A threonine at the end of a helix marked the site on this cell wall biosynthesis glycosyltransferase from Alphaproteobacteria, where a largely nonpolar helical surface met a short strand and its neighboring loops. The binder was a nanobody (VHH).

Target sequence: MLSVIIDARRGAPELPVLLAQLTAGAVDGLVRQVLLVAGPGQAGIDLLCEETGAEAHDSLEAAAAAARAEWLVVAPADFRLRDGWIKALETHLAAGGGAALVSGLGPGGLLGRSPWAVLVERRRLEHRRGADLKRLRRDLGLRPVRIG

Starting nanobody: QVQLQESGGGLVQAGGSLRLSCTTSGFTSFNDVDSWFRQAPGEEREFVGAIYPINDSTDYADSVEGRFTISRDNAKNTFYLQMNSLKTEDTAVYYCARSKVRFGRTISESNMDVWGQGTQVTVSS

In silico complex, binder last:
């Protein structure tokens, strides 16, 4: 079971695409919860939450504190999941795998650089003021485990 | 406001097949889930199956698994229930319904946003 946190504070024109992909994970039972980190009154966030059941928060720390799953995936809003992502995450977690990078697709598709999300335990984030994706990536070390 | 209309119901002998259609009045959104329910006389409405927006993955009640298939044709704003190997216990009014996938919520009768009017299926022995 995962809680997925999406950092949408820099804008989120492609956010519905990622939410649609996460719907498959919710149907499978892998994705328990989706939390959106957004600025005050950010356009379109309230509507997406109402339509999808995603939950809005104003920081990664706040979202992590509201997360109900032990494991978190923290992603930027323009991140796209690769085919087979459900099986890949389930296999990693079933093997007792730890924190990792999750490889994805960005605006350039297969031709662009591979963007990443971070798989991390909730306890590593929920009391951490000023947390961001760059810091979470650095916490994985120089040669992190990669999923996908 | 989306409206749903079933068609294709009727009388069929046990072991036979029937295909139901549900036509929607609007486009399918990225998180629309289309479902079939049925209600036999004197019973509560029960879930039959659903088709999800991503990859058109499907889910079925145990009682119909392997006999019923749901498909969708977004170009025609229509989804289908193909019923094979019909049994007399499949006799019911069949309803199509639409809901949104909402994280943390299950597909259930109480979570449907819109319902069709229903179509009768009668399976004779």
């Amino acid at each position: 079971m995962l809680s997925v946190i999406i950092d949408a504070r820099r804008g989120a024109p492609e956010l519905p695409v990622l939410l649609a992909q996460l719907t498959a994970g919710a149907v499978d039972g892998l994705v328990r919860q989706v939390l959106l980190v957004a600025g005050p009154g950010q356009a379109g966030i309230d509507l997406l939450c109402e339509e999808t059941g995603a939950e809005a928060h104003d920081s990664l720390e706040a979202a992590a504190a509201a997360a109900r799953a032990e494991w978190l995936v923290v992603a930027p809003a323009d991140f796209r999941l690769r085919d087979g992502w459900i099986k890949a995450l389930e296999t990693h977690l079933a093997a007792g795998g730890g924190a990792a990078l999750v490889s994805g697709l960005g605006p350039g598709g297969l031709l662009g650089r591979s963007p990443w999300a971070v798989l991390v335990e909730r306890r590593r984030l929920e009391h951490r003021r000023g947390a961001d994706l760059k810091r979470l990536r650095r916490d994985l070390g120089l040669r992190p485990v990669r999923i996908g | 406001q989306v409206q749903l209309q079933e068609s294709g119901g009727g009388l069929v002998q046990a072991g036979g097949s029937l295909r139901l259609s549900c036509t929607t009045s609007g486009f399918t959104s990225f998180n629309d889930v289309d479902s079939w329910f049925r209600q036999a006389p004197g019973e509560e409405r029960e879930f039959v199956g659903a088709i999800y927006p991503i990859n058109d993955s499907t889910d079925y009640a145990d009682s119909v698994e392997g006999r019923f298939t749901i498909s969708r044709d977004n170009a025609k704003n229509t989804f289908y229930l193909q019923m094979n190997s019909l049994k007399t216990e499949d006799t019911a009014v069949y309803y199509c319904a639409r809901s949104k996938v909402r994280f943390g919520r299950t597909i259930s009768e109480s979570n449907m946003d819109v319902w069709g009017q229903g179509t009768q299926v009668t399976v004779s022995s």

All structures and outcomes described here were computed and remain unverified by experiment. Residues are numbered sequentially along each chain, not by an antibody scheme.

At the start, the binder's Phe30 (CDR1), Arg102 and Phe103 (both CDR3) surrounded that threonine, target Thr52. Binder Asn31 hydrogen-bonded to the backbone of target Glu51, while binder Tyr52, Ile54 and Val101 lay along target residues 20 to 27. Each candidate was made from, and compared with, the best design so far, called the parent.

## Candidate 1

Swapping tyrosine 52 to phenylalanine gave a neutral predicted binding outlook, and the parent was kept. Either ring at this CDR2 position rested against target Val27, suggesting that the hydroxyl added little.

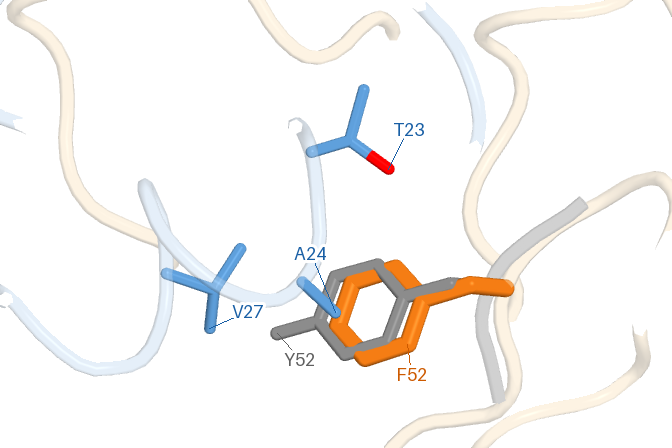
Tyrosine 52 to phenylalanine near target Thr23, Ala24 and Val27, with the old binder overlaid on the new pose (old side chain gray, new orange, target blue). Dashes in these pictures mark polar contacts in a single prediction; a bond that most other predictions lack is treated as absent in the text.

## Candidate 2

The variant combining phenylalanine 30 to tyrosine, lysine 100 to asparagine and arginine 102 to glutamine was predicted to bind worse and was dropped. In the parent, Phe30 covered target Leu19, Ala20 and Thr52, Lys100 grazed target Glu51, and Arg102 leaned on target Thr52. The variant could not be placed reliably, and no single swap could be blamed.

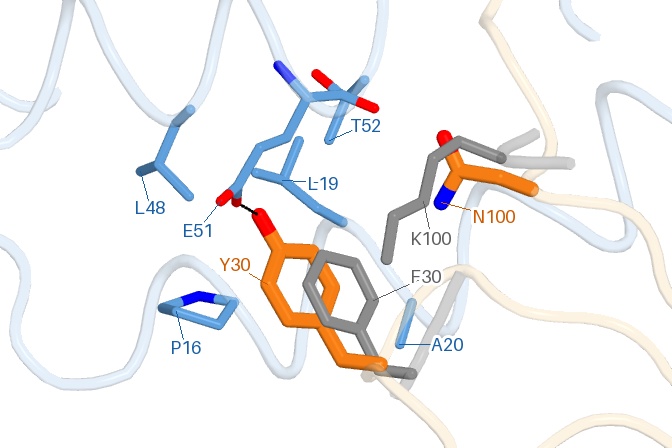
Phenylalanine 30 to tyrosine and lysine 100 to asparagine, with target Leu19, Ala20, Glu51 and Thr52.

## Candidate 3

Phenylalanine 30 to methionine, within CDR1, disfavored modelled binding and was not kept. No dependable pose emerged. A flexible chain may have covered target Leu19, Ala20 and Thr52 less well than a flat ring.

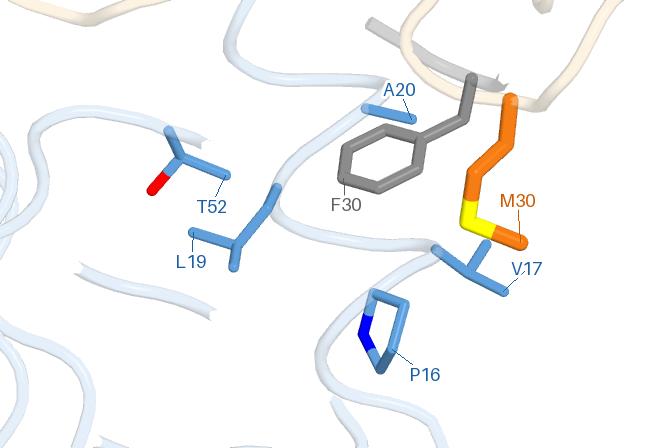
Phenylalanine 30 to methionine, with target Leu19, Ala20 and Thr52.

## Candidate 4

Following swaps of threonine 28 to isoleucine, isoleucine 54 to valine and isoleucine 107 to valine, the complex was predicted to be about equally stable, so the parent stood. Val54 only brushed target Ala20 and Ala24, against which isoleucine had packed. Binder positions 28 and 107 made no lasting contact before or after.

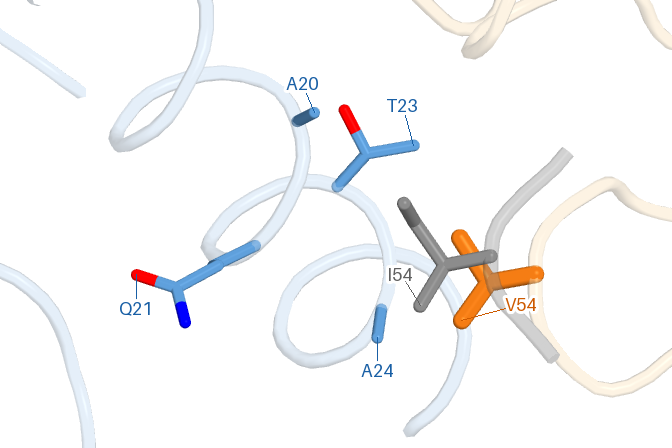
Isoleucine 54 to valine, with target Ala20 and Ala24.

## Candidate 5

Phenylalanine 103 to asparagine appeared to leave computed affinity far lower and was discarded. The ring had nestled among target Leu19, Leu22, Ala26, Val34, Thr52, Gly53 and Ala54, while the residue's backbone hydrogen-bonded to that of Thr52. The variant had no reliable pose, plausibly because a small polar amide could not fill this mostly nonpolar pocket.

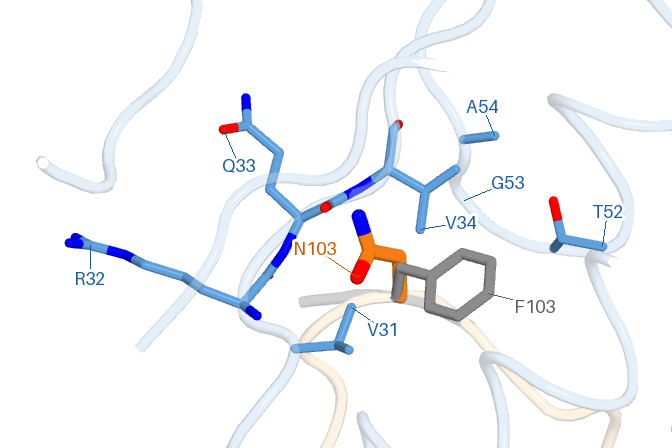
Phenylalanine 103 to asparagine, overlaid on the earlier pose, with target Val34, Thr52 and Gly53.

## Candidate 6

The predicted effect of asparagine 31 to serine, arginine 102 to threonine and phenylalanine 103 to leucine was strongly unfavorable, and the parent remained. The original residues had supplied the bond to target Glu51, packing against target Thr52 and the pocket-filling ring. Without a trustworthy pose, what survived of these was unknown.

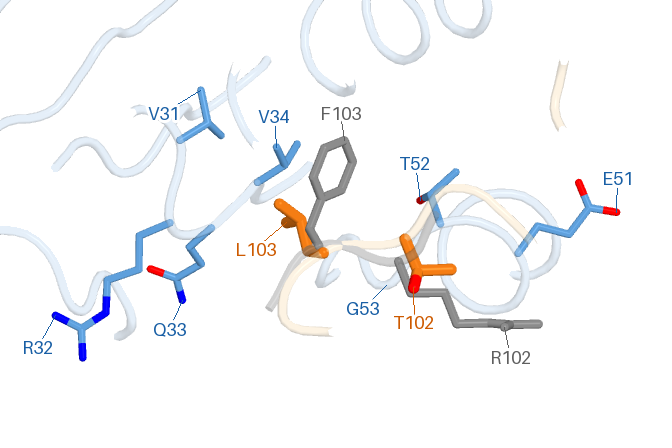
Phenylalanine 103 to leucine and arginine 102 to threonine, overlaid on the earlier pose, with target Val34, Glu51 and Thr52.

## Candidate 7

For phenylalanine 30 to arginine, tyrosine 52 to leucine and arginine 102 to phenylalanine, the computed outlook was negative, and none was retained. The swaps removed the rings beside target Leu19 and Val27 and the arginine beside target Thr52. Charge at binder position 30 may have suited its nonpolar surroundings poorly, but the pose was uncertain and the swaps inseparable.

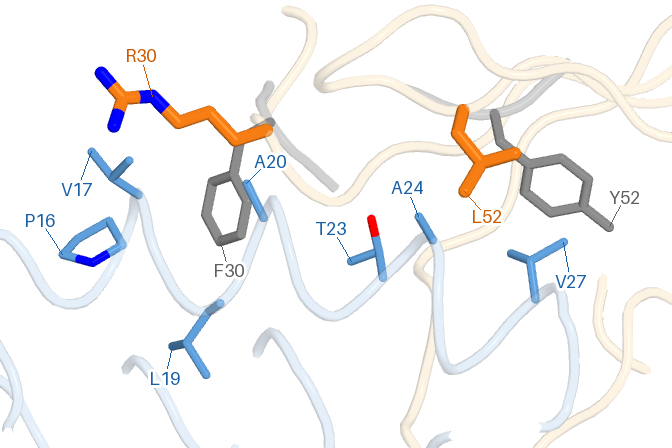
Phenylalanine 30 to arginine and tyrosine 52 to leucine, with target Leu19, Ala20 and Val27.

## Candidate 8

The variant with only isoleucine 54 to valine was predicted to bind better and became the parent. One carbon smaller, this CDR2 side chain still met target Ala24 but no longer packed against Ala20. The contacts did not explain the gain, though the accompanying swaps may have masked it in candidate 4.

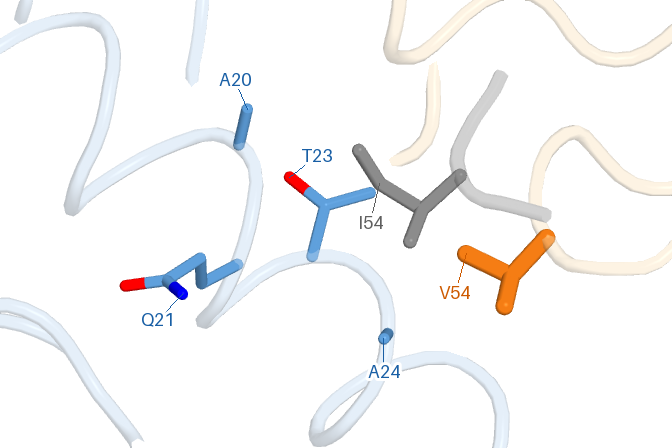
Isoleucine 54 to valine, with target Ala20, Thr23 and Ala24.

## Candidate 9

Proline 53 to threonine in CDR2, with threonine 106 to glycine and serine 108 to threonine in CDR3, favored modelled binding, and all three were carried forward. The proline's contact with target Val27 disappeared, and none of the new residues touched the target steadily. However, binder Val54 gained packing against target Thr23, and binder Arg102 gained a hydrogen bond to the backbone of target Glu50. Together, the swaps may have let the loops settle differently.

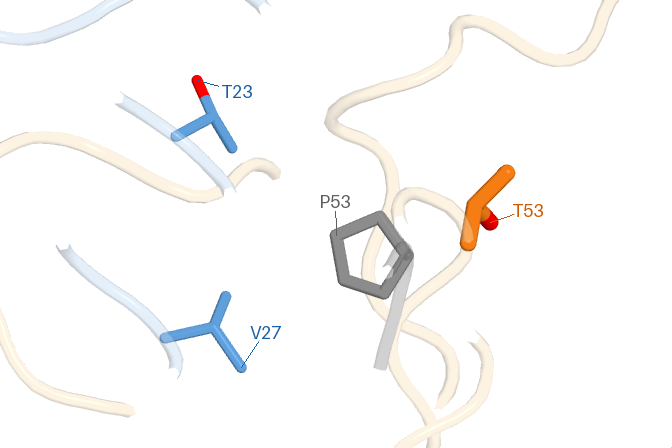
Proline 53 to threonine, with target Thr23 and Val27.

## Candidate 10

After swaps of phenylalanine 30 to histidine, tyrosine 52 to tryptophan and asparagine 55 to tryptophan, the modelled complex was far less stable, and the parent stood. The original residues had respectively touched target Ala20 and Thr23, rested on Val27, and skimmed Ala24 and Val27. Two tryptophans may have crowded this helix, although no credible pose was available to show it.

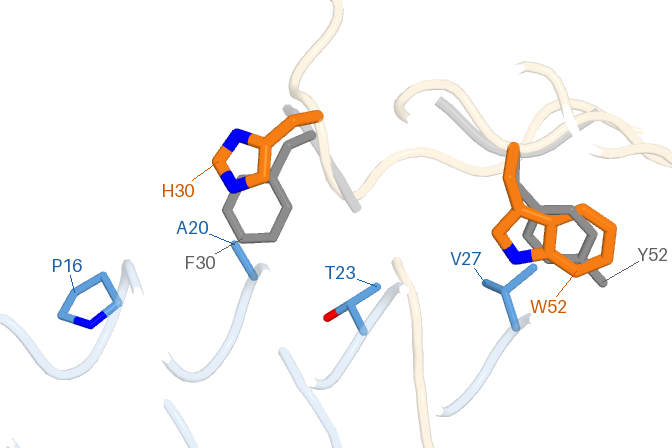
Phenylalanine 30 to histidine and tyrosine 52 to tryptophan, overlaid on the earlier pose, with target Ala20, Thr23 and Val27.

## Candidate 11

Tyrosine 52 to methionine seemed to leave predicted affinity lower and was dropped. Both residues reached target Val27, so the contacts alone gave no explanation. Since phenylalanine had been tolerated, an aromatic face probably suited that valine better.

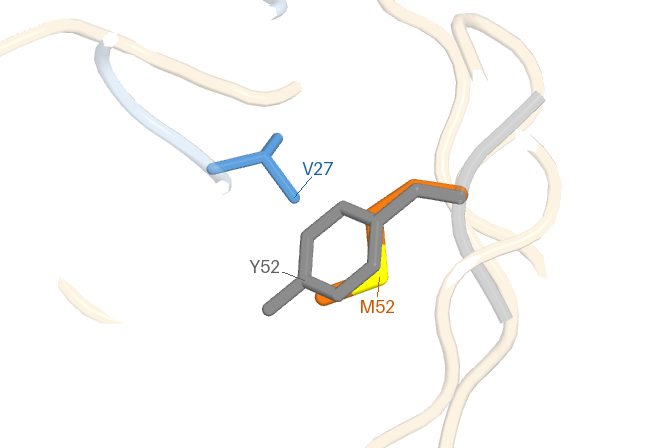
Tyrosine 52 to methionine, with target Val27.

## Candidate 12

The computed effect of valine 54 to tyrosine, asparagine 55 to tryptophan and arginine 102 to glutamine was strongly unfavorable, and the set was rejected. Tyr54 met target Ala20 instead of Thr23 and Ala24, while Trp55 packed against the same alanine and hydrogen-bonded to its backbone. Gln102 preserved the arginine's contacts. Binder Phe30 gained target Thr52, and binder Phe103 exchanged target Val31 for Leu19. The bulkier CDR2 may have shifted the binder into a poorer fit despite these new contacts.

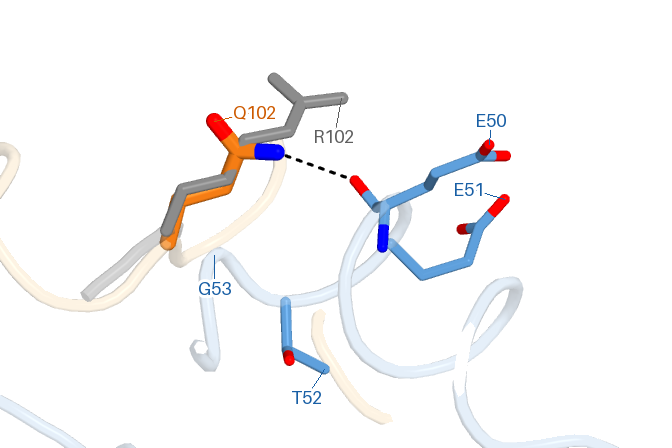
Arginine 102 to glutamine, with target Glu50 and Thr52.

## Candidate 13

Phenylalanine 30 to tryptophan had a neutral predicted outlook, leaving the parent unchanged. The larger ring kept target Ala20 and Thr23 and also reached Leu19 and Thr52. The patch apparently had room for it, but wider coverage brought no clear gain.

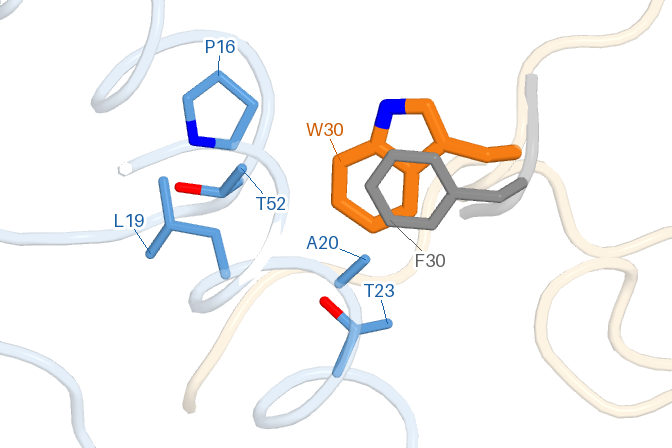
Phenylalanine 30 to tryptophan, with target Leu19, Ala20, Thr23 and Thr52.

## Candidate 14

The arginine 102 to glutamate variant was expected to bind worse and was not kept. It still lay against target Thr52 but lost the hydrogen bond to the backbone of target Glu50. A carboxylate cannot donate such a bond, and it may also have been repelled by target Glu50 and Glu51.

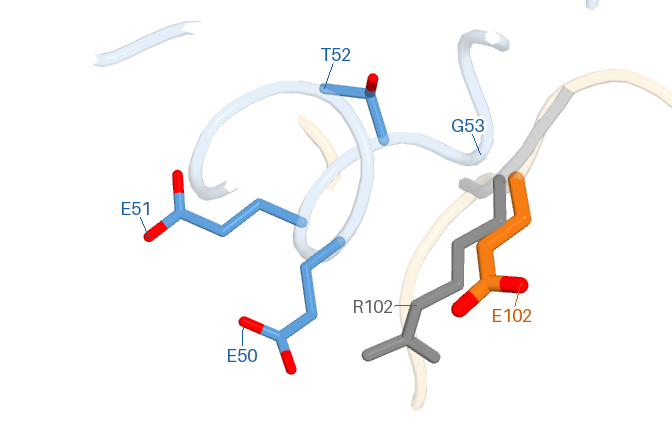
Arginine 102 to glutamate, with target Glu50, Glu51 and Thr52.

## Candidate 15

Within the binding loops, valine 54 to methionine, valine 101 to glutamate and arginine 102 to leucine strongly disfavored predicted binding and were discarded. No reliable pose was found. Possible causes included extra length beside target Ala24, a charge where Val101 had covered target Thr23 and Val27, and loss of the donor to target Glu50.

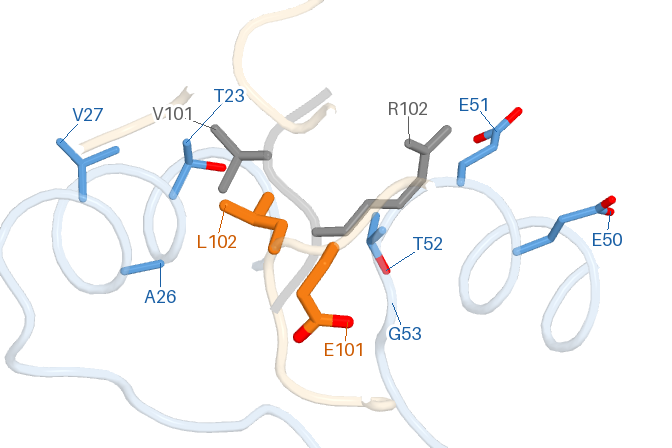
Arginine 102 to leucine and valine 101 to glutamate, with target Thr23, Val27, Glu50 and Thr52.

## Candidate 16

Following valine 54 to lysine, serine 57 to aspartate and arginine 102 to lysine, the computed complex was far less stable, and the parent remained. Charges replaced residues that had met target Thr23 and Ala24 or grazed Val27, and lysine may not have reproduced arginine's bond to target Glu50. With the pose unresolved, the cause stayed open.

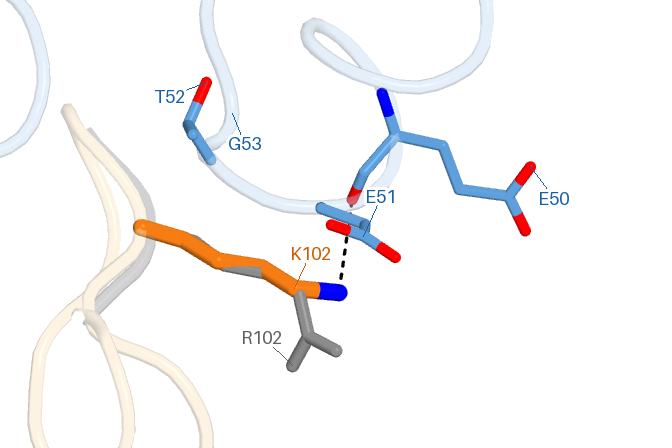
Arginine 102 to lysine, with target Glu50, Glu51 and Thr52.

## Candidate 17

Phenylalanine 103 to leucine, on its own, appeared to leave modelled affinity far lower and was rejected. The parent's ring had sat among target Leu22, Thr23, Ala26, Val31, Val34 and residues 52 to 54, whereas the variant could not be placed with confidence. Nonpolar character alone seemed insufficient without the ring's size and shape.

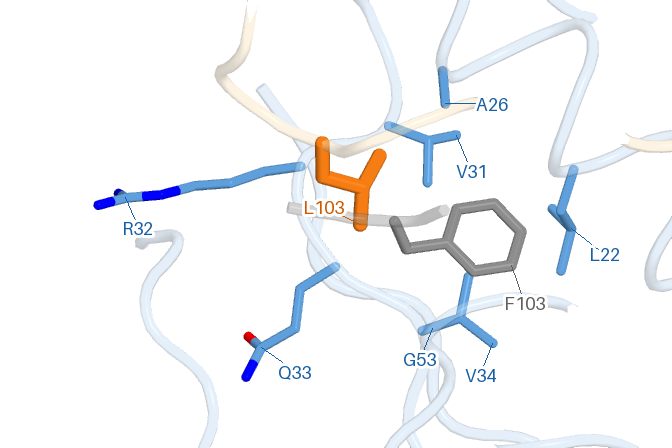
Phenylalanine 103 to leucine, with target Leu22, Ala26, Val31 and Val34.

## Candidate 18

The predicted effect of phenylalanine 30 to tryptophan, phenylalanine 103 to tyrosine and isoleucine 107 to valine was favorable, and all three were kept. Tyr103 retained the backbone bond to target Thr52 and the pocket contacts other than Val31. It added hydrogen bonds to target Thr23 and the backbone of Leu19, presumably through its hydroxyl. Trp30 again extended to target Leu19 and Thr52, while position 107 still made no steady contact. The new bonds offered a plausible explanation, since Trp30 alone had been neutral, but the tyrosine was never tested separately.

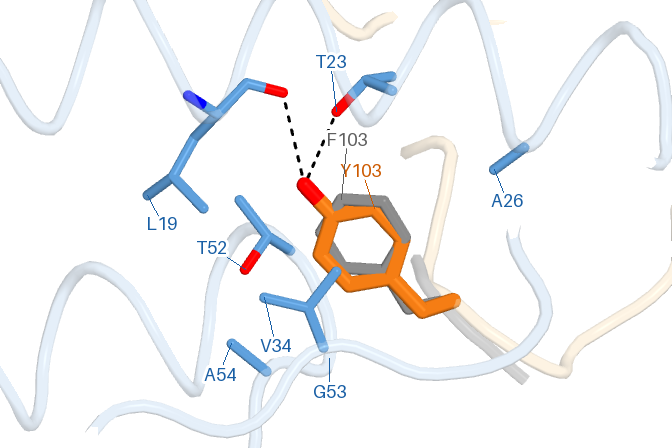
Phenylalanine 103 to tyrosine, with target Leu19, Thr23, Val34 and Thr52.

## The resulting design

Candidate 18 was the best overall, with a confidently modelled interface and far better predicted binding than the start. It carried Trp30, Thr53, Val54, Tyr103, Gly106, Val107 and Thr108.

Final nanobody: QVQLQESGGGLVQAGGSLRLSCTTSGFTSWNDVDSWFRQAPGEEREFVGAIYTVNDSTDYADSVEGRFTISRDNAKNTFYLQMNSLKTEDTAVYYCARSKVRYGRGVTESNMDVWGQGTQVTVSS

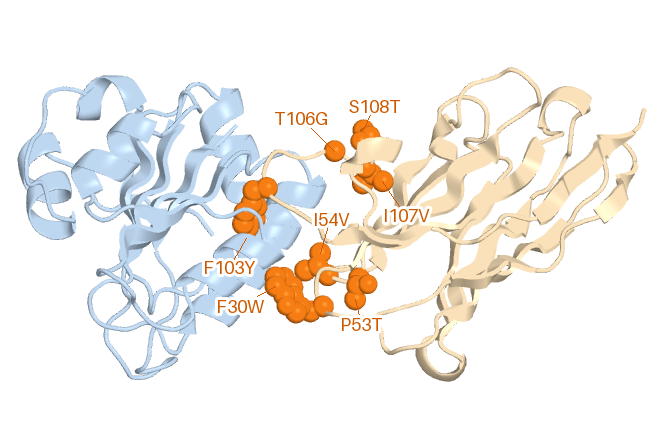
The whole final complex, with the target pale blue, the binder pale orange and side chains differing from the start as orange spheres.

The predictions favored, above all, an aromatic ring at binder position 103, filling the pocket between target Leu22, Val34 and Thr52, where tyrosine could also form hydrogen bonds. They favored phenylalanine or tryptophan at binder position 30, tyrosine or phenylalanine at 52, a compact valine at 54, and arginine at 102 as a donor to the backbone of target Glu50. Binder Val101 against target Thr23 and Val27, and hydrogen bonds from binder Asn31 and Gly104 to the backbones of target Glu51 and Arg32, completed the interface, although none was tested alone.

The predictions argued against leucine or asparagine at binder position 103, methionine at 30 or 52, and glutamate at 102. Less certainly, because those swaps came in groups, they also disfavored added bulk in CDR2 and new charges facing the target's nonpolar helix.